Side-chain chemistry of a minibinder against louse aralkylamine N-acetyltransferase

An exposed β-strand poses a mixed chemical problem for a binder. Its backbone offers hydrogen bonds to almost any partner strand, while the charged and nonpolar side chains around it make more particular demands, and every polar group that is covered must be compensated for the water it loses. The site considered here, on aralkylamine N-acetyltransferase from lice (Phthiraptera), is such a strand with its neighbouring helices and loops.

The target sequence is: MDDIVYGSIHPEMYNDVIQHLRYNFFADEPLNKSLHLCKPGQPHDELEEFSLSVLNQGDSFLGILESTGEVVGVVLNGIKAERCTKLYNDPKLQKIFDFLGGVDEDVEALNNYNVNSILELKILSVDMKFRGRGIAGRLYEITENFARKKGFQLMRADATALFSQRVFEKYGFTTLKEVSYNEYPSKEAPLFTVEPPHKSFKLMVKQLK

The starting design, a minibinder of 69 residues, is: MEILYKKGFKLVKQVGNHFLFEKGDEAAIVLVDPEHDDKLMNYITQEDAIRLKNAKTPEEYVELQDSLL

Folding the sequences together gives this model.
Amino acid sequence: MDDIVYGSIHPEMYNDVIQHLRYNFFADEPLNKSLHLCKPGQPHDELEEFSLSVLNQGDSFLGILESTGEVVGVVLNGIKAERCTKLYNDPKLQKIFDFLGGVDEDVEALNNYNVNSILELKILSVDMKFRGRGIAGRLYEITENFARKKGFQLMRADATALFSQRVFEKYGFTTLKEVSYNEYPSKEAPLFTVEPPHKSFKLMVKQLK
Amino acid sequence: MEILYKKGFKLVKQVGNHFLFEKGDEAAIVLVDPEHDDKLMNYITQEDAIRLKNAKTPEEYVELQDSLL
Repeated sequence: MDDIVYGSIHPEMYNDVIQHLRYNFFADEPLNKSLHLCKPGQPHDELEEFSLSVLNQGDSFLGILESTGEVVGVVLNGIKAERCTKLYNDPKLQKIFDFLGGVDEDVEALNNYNVNSILELKILSVDMKFRGRGIAGRLYEITENFARKKGFQLMRADATALFSQRVFEKYGFTTLKEVSYNEYPSKEAPLFTVEPPHKSFKLMVKQLK
Repeated sequence: MEILYKKGFKLVKQVGNHFLFEKGDEAAIVLVDPEHDDKLMNYITQEDAIRLKNAKTPEEYVELQDSLL
């Protein structure tokens, strides 16, 4: 089995990270997929701009296959949540970020934390060909160690997919808010038609102290 | 470590499972993690590479390198 090398993401790696995202997260994320936002490999200017803005914070990690240098997983982390105030040109993307922003506004428990003390895992993506090797968990562990060293008080994630929800549950995250896709805003007119096995959005958190 | 060797880096110092590589002005550190059967790598500044080379004890070296990962 080929070794995986994990490390911080530097600017010279950004193109490889974006390429990984185009083939994986951009196409496969449940809300993106429900709206047909991206085909596998398709560029998306505004999603890439968002991803690069997060990468530029310098808090993100990747895993690469040692033999080939291929990016097999990424976690993009950040401390600012300004996406709900930005207007996007792509109405599908705007719909997704309006939903995510709306969910955040109703969560009173987050008001107890300084915004700069919260580290958000904004994107967690593992290449489908490399699933089952513990890559997502390892990227999470590296992120948590980083968060503790930097003095963050809380980790949070907007978990839209069953797989990521299971990873965060394994590492001790709890759910502050859950929104069932087929019931929001109503059963008669759901905002998203999300494919099985994904059933709900979960705002998940872990207190680090 | 194959990634660094292929790029022309050379091993400069090793303390246990902690490795320091250099290529001209570039420096990188690697931790071979036996618990997870993987590696952690980071590129570091020349200043930090000099600090690692000047560490007085293995314990000082390990503590400093871990802080740079």

All structures are computed, and each effect on binding is a judgement drawn from how a structure prediction model rates the interface, with nothing measured. Each mutant is compared with the baseline, the best design at that point. At the outset, the binder's fourth strand pairs with the backbone of target I4 and Y6, its first helix lies against target V5, I64 and E66, and several of its polar residues surround target R138.

The first mutant carries H36F, in a binder loop where the histidine rests against target R138 and hydrogen bonds to both it and target E141. The mutant is predicted to bind much more weakly. No reliable placement of the binder emerges, so its new contacts cannot be described. Phenylalanine keeps a ring but lacks histidine's nitrogens, which suggests that the polar bonds matter here.

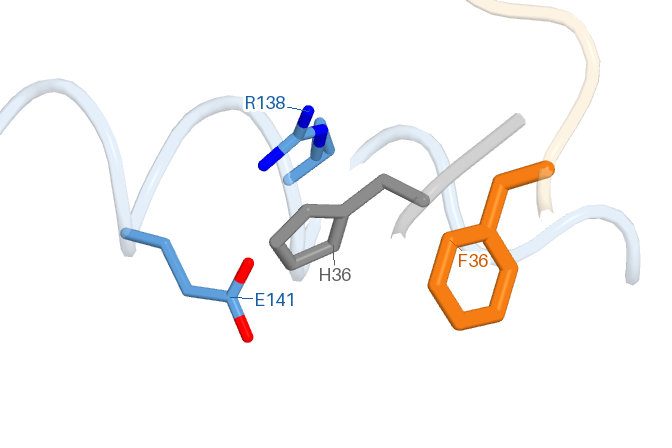
Binder mutation H36F beside target R138 and E141, with the old side chain in gray, the new one in orange and target residues in blue. Throughout, dashed lines are the polar contacts of just the one model drawn; some don't hold up in repeat predictions, and the text doesn't count them.

The next mutant combines I3F and E26K. In the binder's first helix, I3 touches target V5, I64 and E66, whereas E26, in its third strand, has no lasting contact with the target. The modelled interaction gets stronger, and both mutations enter the baseline. Binder F3 lies against target I64 and E66, neither it nor binder M41 now touches target V5, and K26 finds no regular partner. The ring may cover this patch better, or the charge reversal may suit an acidic neighbourhood, but the effects cannot be separated.

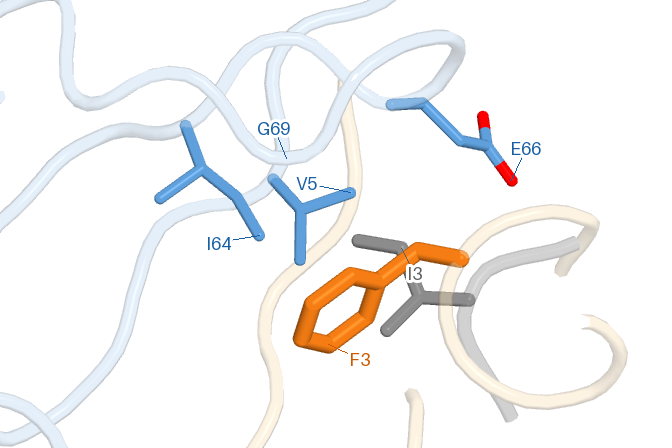
Binder mutation I3F with target V5, I64, E66 and G69.

L31F and Y43F are then made together. Binder L31 makes no persistent target contact, and Y43, in the fourth strand, sits against target H10 and M13. The pair is predicted to be helpful and is carried forward. F43 keeps the tyrosine's partners, F31 stays out of the interface, and binder L40 gains a contact with target Y6. Removing a hydroxyl may make the ring easier to bury, and F31 may adjust the binder's own packing, though the contacts establish neither explanation.

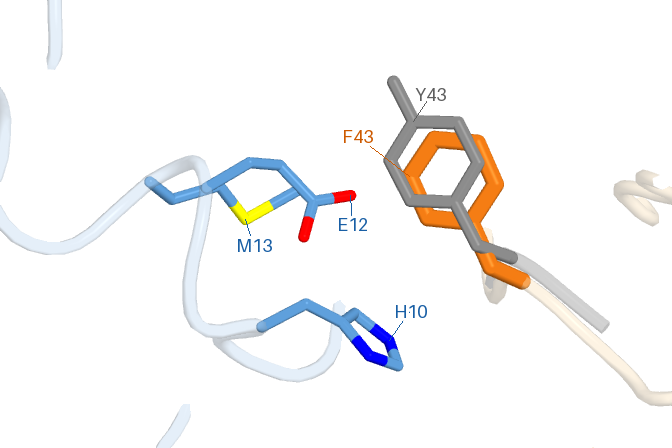
Binder mutation Y43F with target H10, E12 and M13.

D38S replaces a fourth-strand aspartate that leans on target Y6 and forms a salt bridge with target R138. It is predicted to destabilize the complex greatly, and the baseline stands. Serine still touches Y6, but the bridge is gone, as is the contact between binder L40 and target Y6. A hydrogen bond gained from binder K6 to the backbone of target S67 does not compensate. The likely cost is the loss of a negative charge beside the arginine.

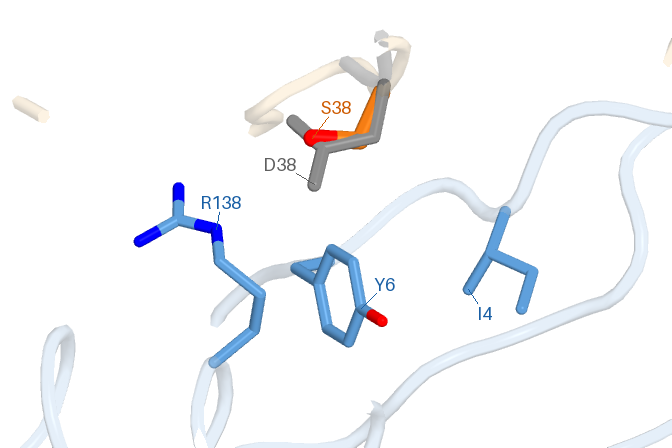
Binder mutation D38S with target I4, Y6 and R138.

Further along that strand, N42F removes an asparagine that hydrogen bonds to target H10. This mutant is predicted to bind more tightly and becomes the baseline. The new ring lies over target G7, S8 and F61. Elsewhere, binder F3 reaches target M13, binder K6 bonds to the backbone of target S67, and binder K26 forms a salt bridge with target E12. Because glycine has no side chain, G7 probably leaves room for a flat ring to cover the strand and meet F61, burying more nonpolar surface than asparagine could.

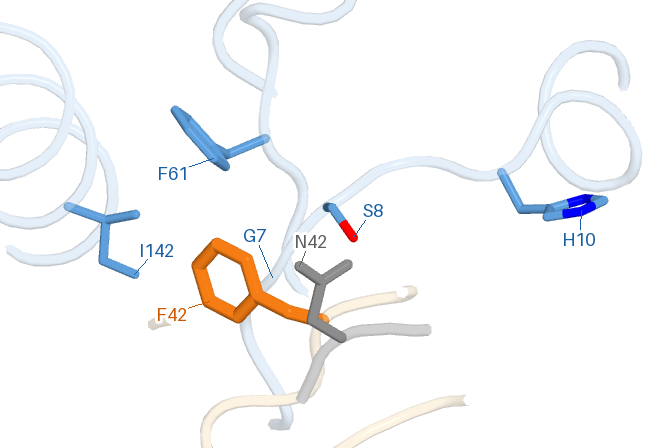
Binder mutation N42F with target G7, S8, H10, F61 and I142.

L40Q changes a binder leucine that now rests on target I142. The mutation is predicted to be harmful and is not kept. Glutamine still reaches I142, while binder K39 loses its salt bridge with target D3. An amide is presumably a poorer neighbour for isoleucine, which offers no hydrogen bonds in exchange for displaced water.

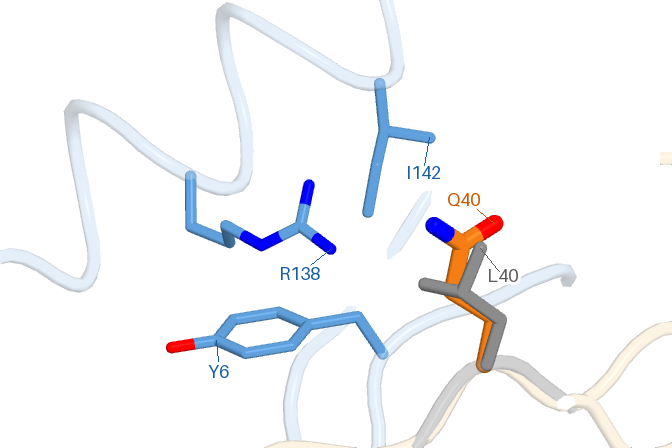
Binder mutation L40Q with target Y6, R138 and I142.

K26F and K39M replace two binder lysines at once. K26 pairs with target E12, and K39 forms salt bridges with target D3 and E66, lies along target V5 and E66, and makes backbone hydrogen bonds with target I4 and Y6. The combination is predicted to be harmless, with no clear gain, so the baseline keeps both lysines. F26 touches target H10, and M39 retains the packing against V5 and E66 and the backbone bond to Y6. The lost salt bridges may be worth little, as is common for those exposed to water, although one mutation could be offsetting the other.

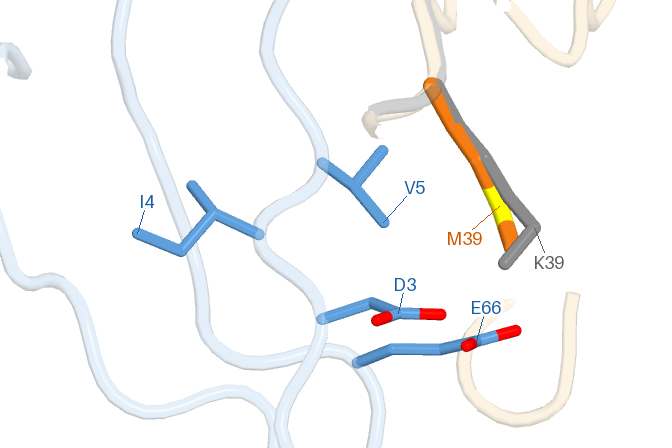
Binder mutation K39M with target D3, I4, V5 and E66.

Another mutant joins D38S to L40Y, altering the aspartate that contacts target Y6 and R138 and the leucine that contacts target I142. The modelled interaction gets weaker, and neither mutation is retained. Both new residues touch Y6 and hydrogen bond to R138, and Y40 also keeps I142. However, binder D33 loses its own salt bridge with R138, binder D37 approaches the like charge of target D3, and binder M41 leaves target V5. Neutral hydrogen bonds seem an incomplete substitute for charge pairing, though the tyrosine's separate effect is unknown.

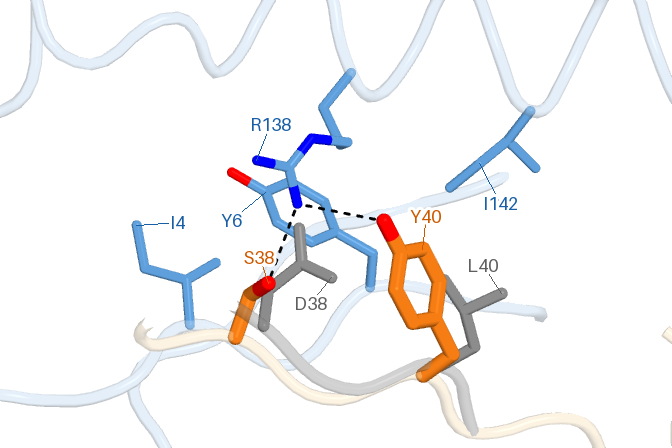
Binder mutations L40Y and D38S with target I4, Y6, R138 and I142.

M41L concerns a binder methionine whose side chain meets target V5 and whose backbone pairs with target Y6 and S8. The mutant is predicted to bind more weakly, so methionine stays. Leucine makes all the same contacts, which leaves the result unexplained; its branched shape may simply fit less well.

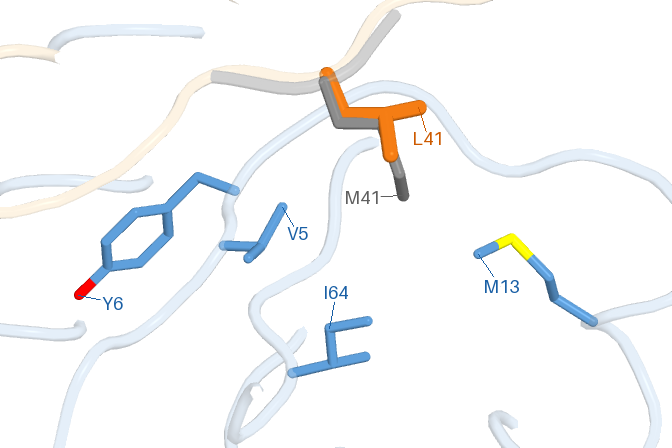
Binder mutation M41L with target V5, Y6, M13 and I64.

H36T and F42H are introduced together. In the baseline, binder H36 touches and hydrogen bonds to target R138, and binder F42 covers target G7, S8 and F61. The pair is predicted to be very harmful and is dropped. T36 has no consistent target contact, and H42 keeps only S8. Also lost are the salt bridge from binder D33 to target R138, the packing of binder D38 on target Y6, and the backbone bond from binder K39 to target I4. Threonine may be too short and histidine too polar for these respective sites, but the cost cannot be divided between them.

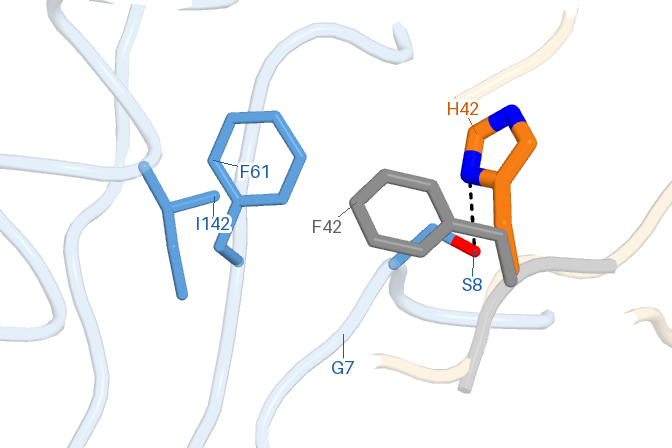
Binder mutation F42H with target G7, S8, F61 and I142.

L40D puts a carboxylate in place of the leucine lying against target I142. Here the modelled interaction gets much weaker, and leucine remains. D40 forms a salt bridge with target R138 and gives up I142, which binder F42 now touches, while binder H36 stops packing against the arginine. Binder D33 and D38 already pair with R138, so a further acid probably crowds like charges while sacrificing nonpolar contact. As with glutamine, the result points to a preference for a hydrocarbon side chain.

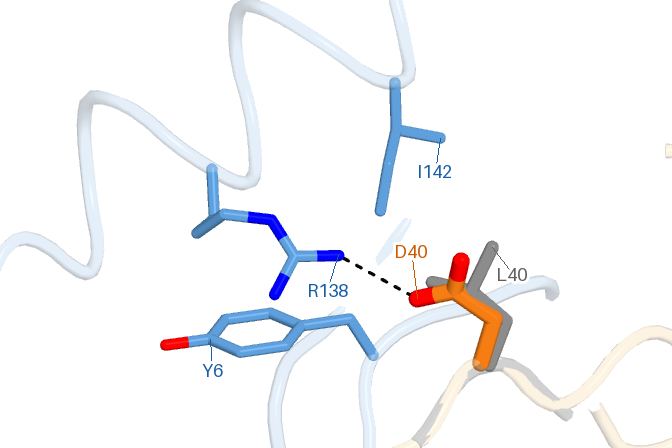
Binder mutation L40D with target Y6, R138 and I142.

At the binder's amino terminus, M1K replaces a methionine that rests against target E66. It is predicted to destabilize the complex severely and is not adopted. K1 makes a backbone hydrogen bond to E66 but no salt bridge. Binder K26 gains contact with target H10, but binder K39 loses its links to target D3 and I4, and binder M41 loses target V5. These changes suggest a shift in how the paired strands sit, although why the lysine would cause one is unclear.

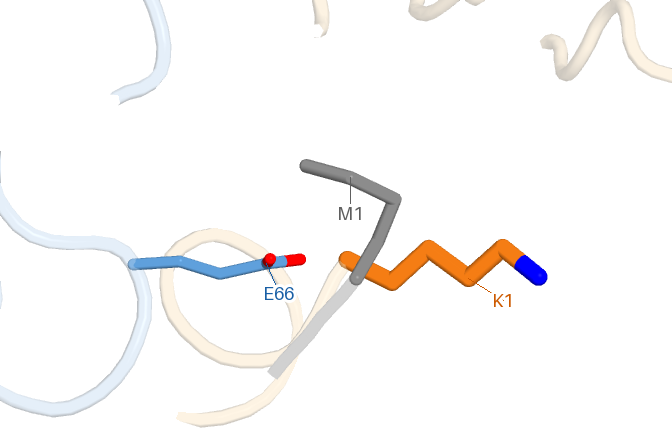
Binder mutation M1K with target E66.

The mutant carrying K26H and F43N alters the lysine paired with target E12 and the phenylalanine that contacts target H10 and M13 and makes a backbone hydrogen bond to target S8. It is predicted to bind far more weakly, leaving the baseline unchanged. H26 has no stable partner, and N43 only grazes S8 and H10. Binder K7 takes over E12, and binder F3 moves from target M13, I64 and G69 to target V5 and E66. Since K26 was replaced earlier without net predicted cost, the missing ring is the likelier cause, though neither mutation is tested alone.

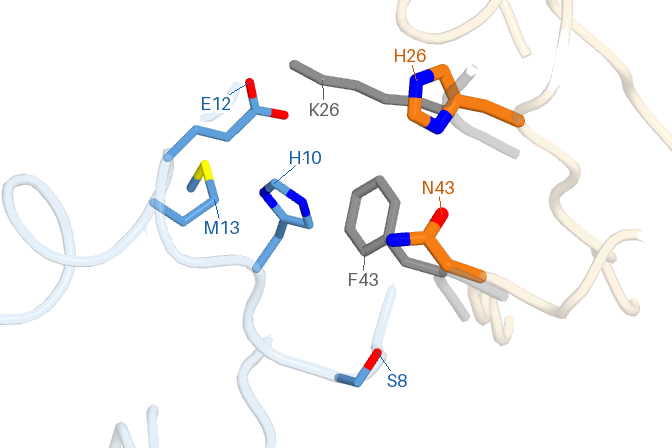
Binder mutations F43N and K26H with target S8, H10, E12 and M13.

K39F exchanges the binder lysine that bridges target D3 and E66 and runs alongside target V5 and E66. The prediction is that it destabilizes the complex, and it is set aside. F39 preserves the backbone pairing and touches D3 and V5, but loses the salt bridges and all contact with E66, while binder F42 loses target S8. Given that methionine appears tolerated here, shape may matter more than charge: a flexible chain can follow V5 and E66 where a rigid ring cannot.

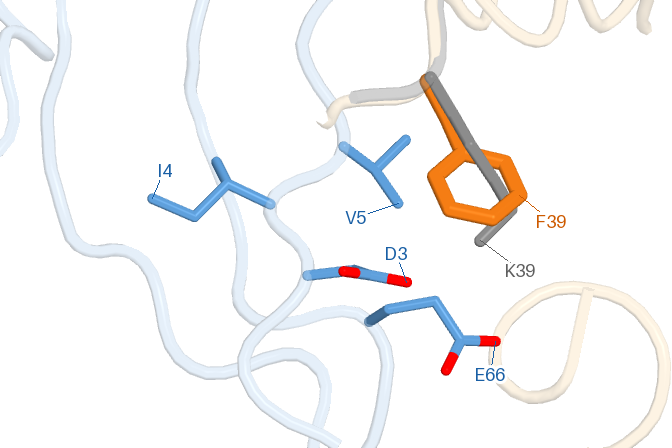
Binder mutation K39F with target D3, I4, V5 and E66.

F3I, which restores the starting residue, is paired with L69Y. Binder F3 contacts target M13, I64 and G69, and the terminal L69 only brushes target N145 and K149. Together the mutations are predicted to be harmful, and both are discarded. I3 returns to target V5, I64 and E66, Y69 makes a backbone hydrogen bond to K149, and binder K6 loses its bond to target S67. This agrees with the earlier I3F mutant in suggesting that a ring spans the patch better, but each comparison includes a second mutation.

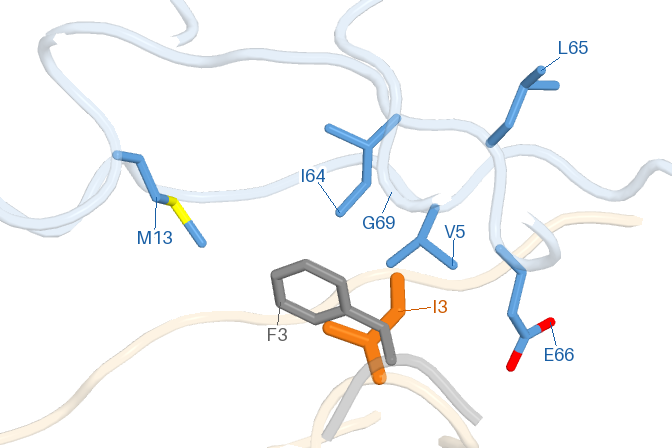
Binder mutation F3I with target V5, M13, I64, L65, E66 and G69.

H36R and F43Y change the histidine bonded to target R138 and the phenylalanine lying on target H10 and M13. With this pair the modelled interaction gets weaker, and the baseline is retained. R36 gains a salt bridge with target E141 but brings its positive charge against R138, which loses its bridge to binder D33. Y43 keeps H10 and the backbone bond to target S8 but no longer touches M13. Charge repulsion and the added hydroxyl are both plausible contributors.

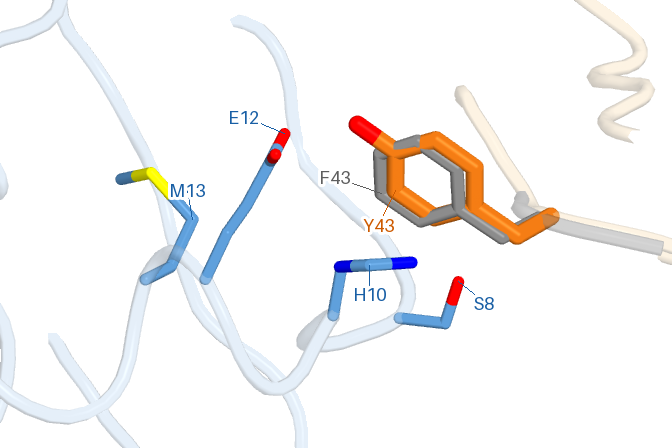
Binder mutation F43Y with target S8, H10, E12 and M13.

The best design overall carries I3F, E26K, L31F, N42F and Y43F. Its interface is modelled with confidence, and it is predicted to bind much more tightly than the starting design.

Its sequence is: MEFLYKKGFKLVKQVGNHFLFEKGDKAAIVFVDPEHDDKLMFFITQEDAIRLKNAKTPEEYVELQDSLL

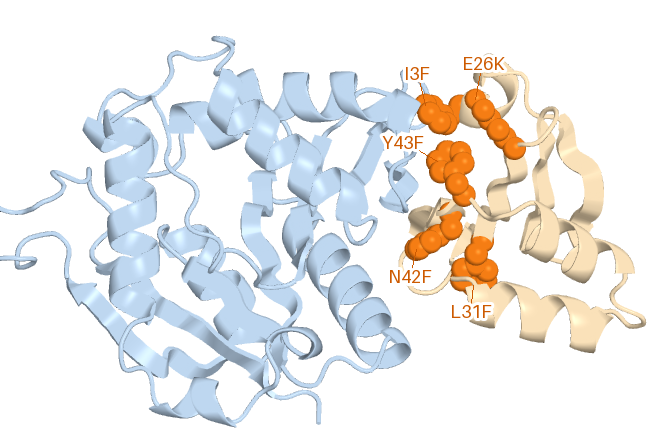
The whole final complex, with the target in pale blue, the binder in pale orange and the side chains that differ from the start as orange spheres.

The predictions favor a binder whose fourth strand pairs, through residues 39 and 41, with the backbone of target I4, Y6 and S8 and covers the adjacent surface with nonpolar side chains. The clearest gain is phenylalanine at binder position 42, over target G7 and F61. Leucine is favored at 40 against target I142, methionine at 41 against target V5, and a long, flexible side chain at 39. Phenylalanines at 43, on target H10 and M13, and at 3, on target M13, I64 and G69, are also favored, though only on the evidence of paired mutations. Methionine is preferred to lysine at position 1, while the salt bridge from position 26 appears dispensable.

Around target R138, the predictions favor a polar arrangement of binder H36 and D38, accompanied by D33. They argue against removing the charge at 38, replacing the histidine at 36, putting polar side chains at 40, 42 or 43, or placing a ring at 39. A new salt bridge is not in itself a predicted gain at this site, particularly when it displaces nonpolar packing or brings like charges together.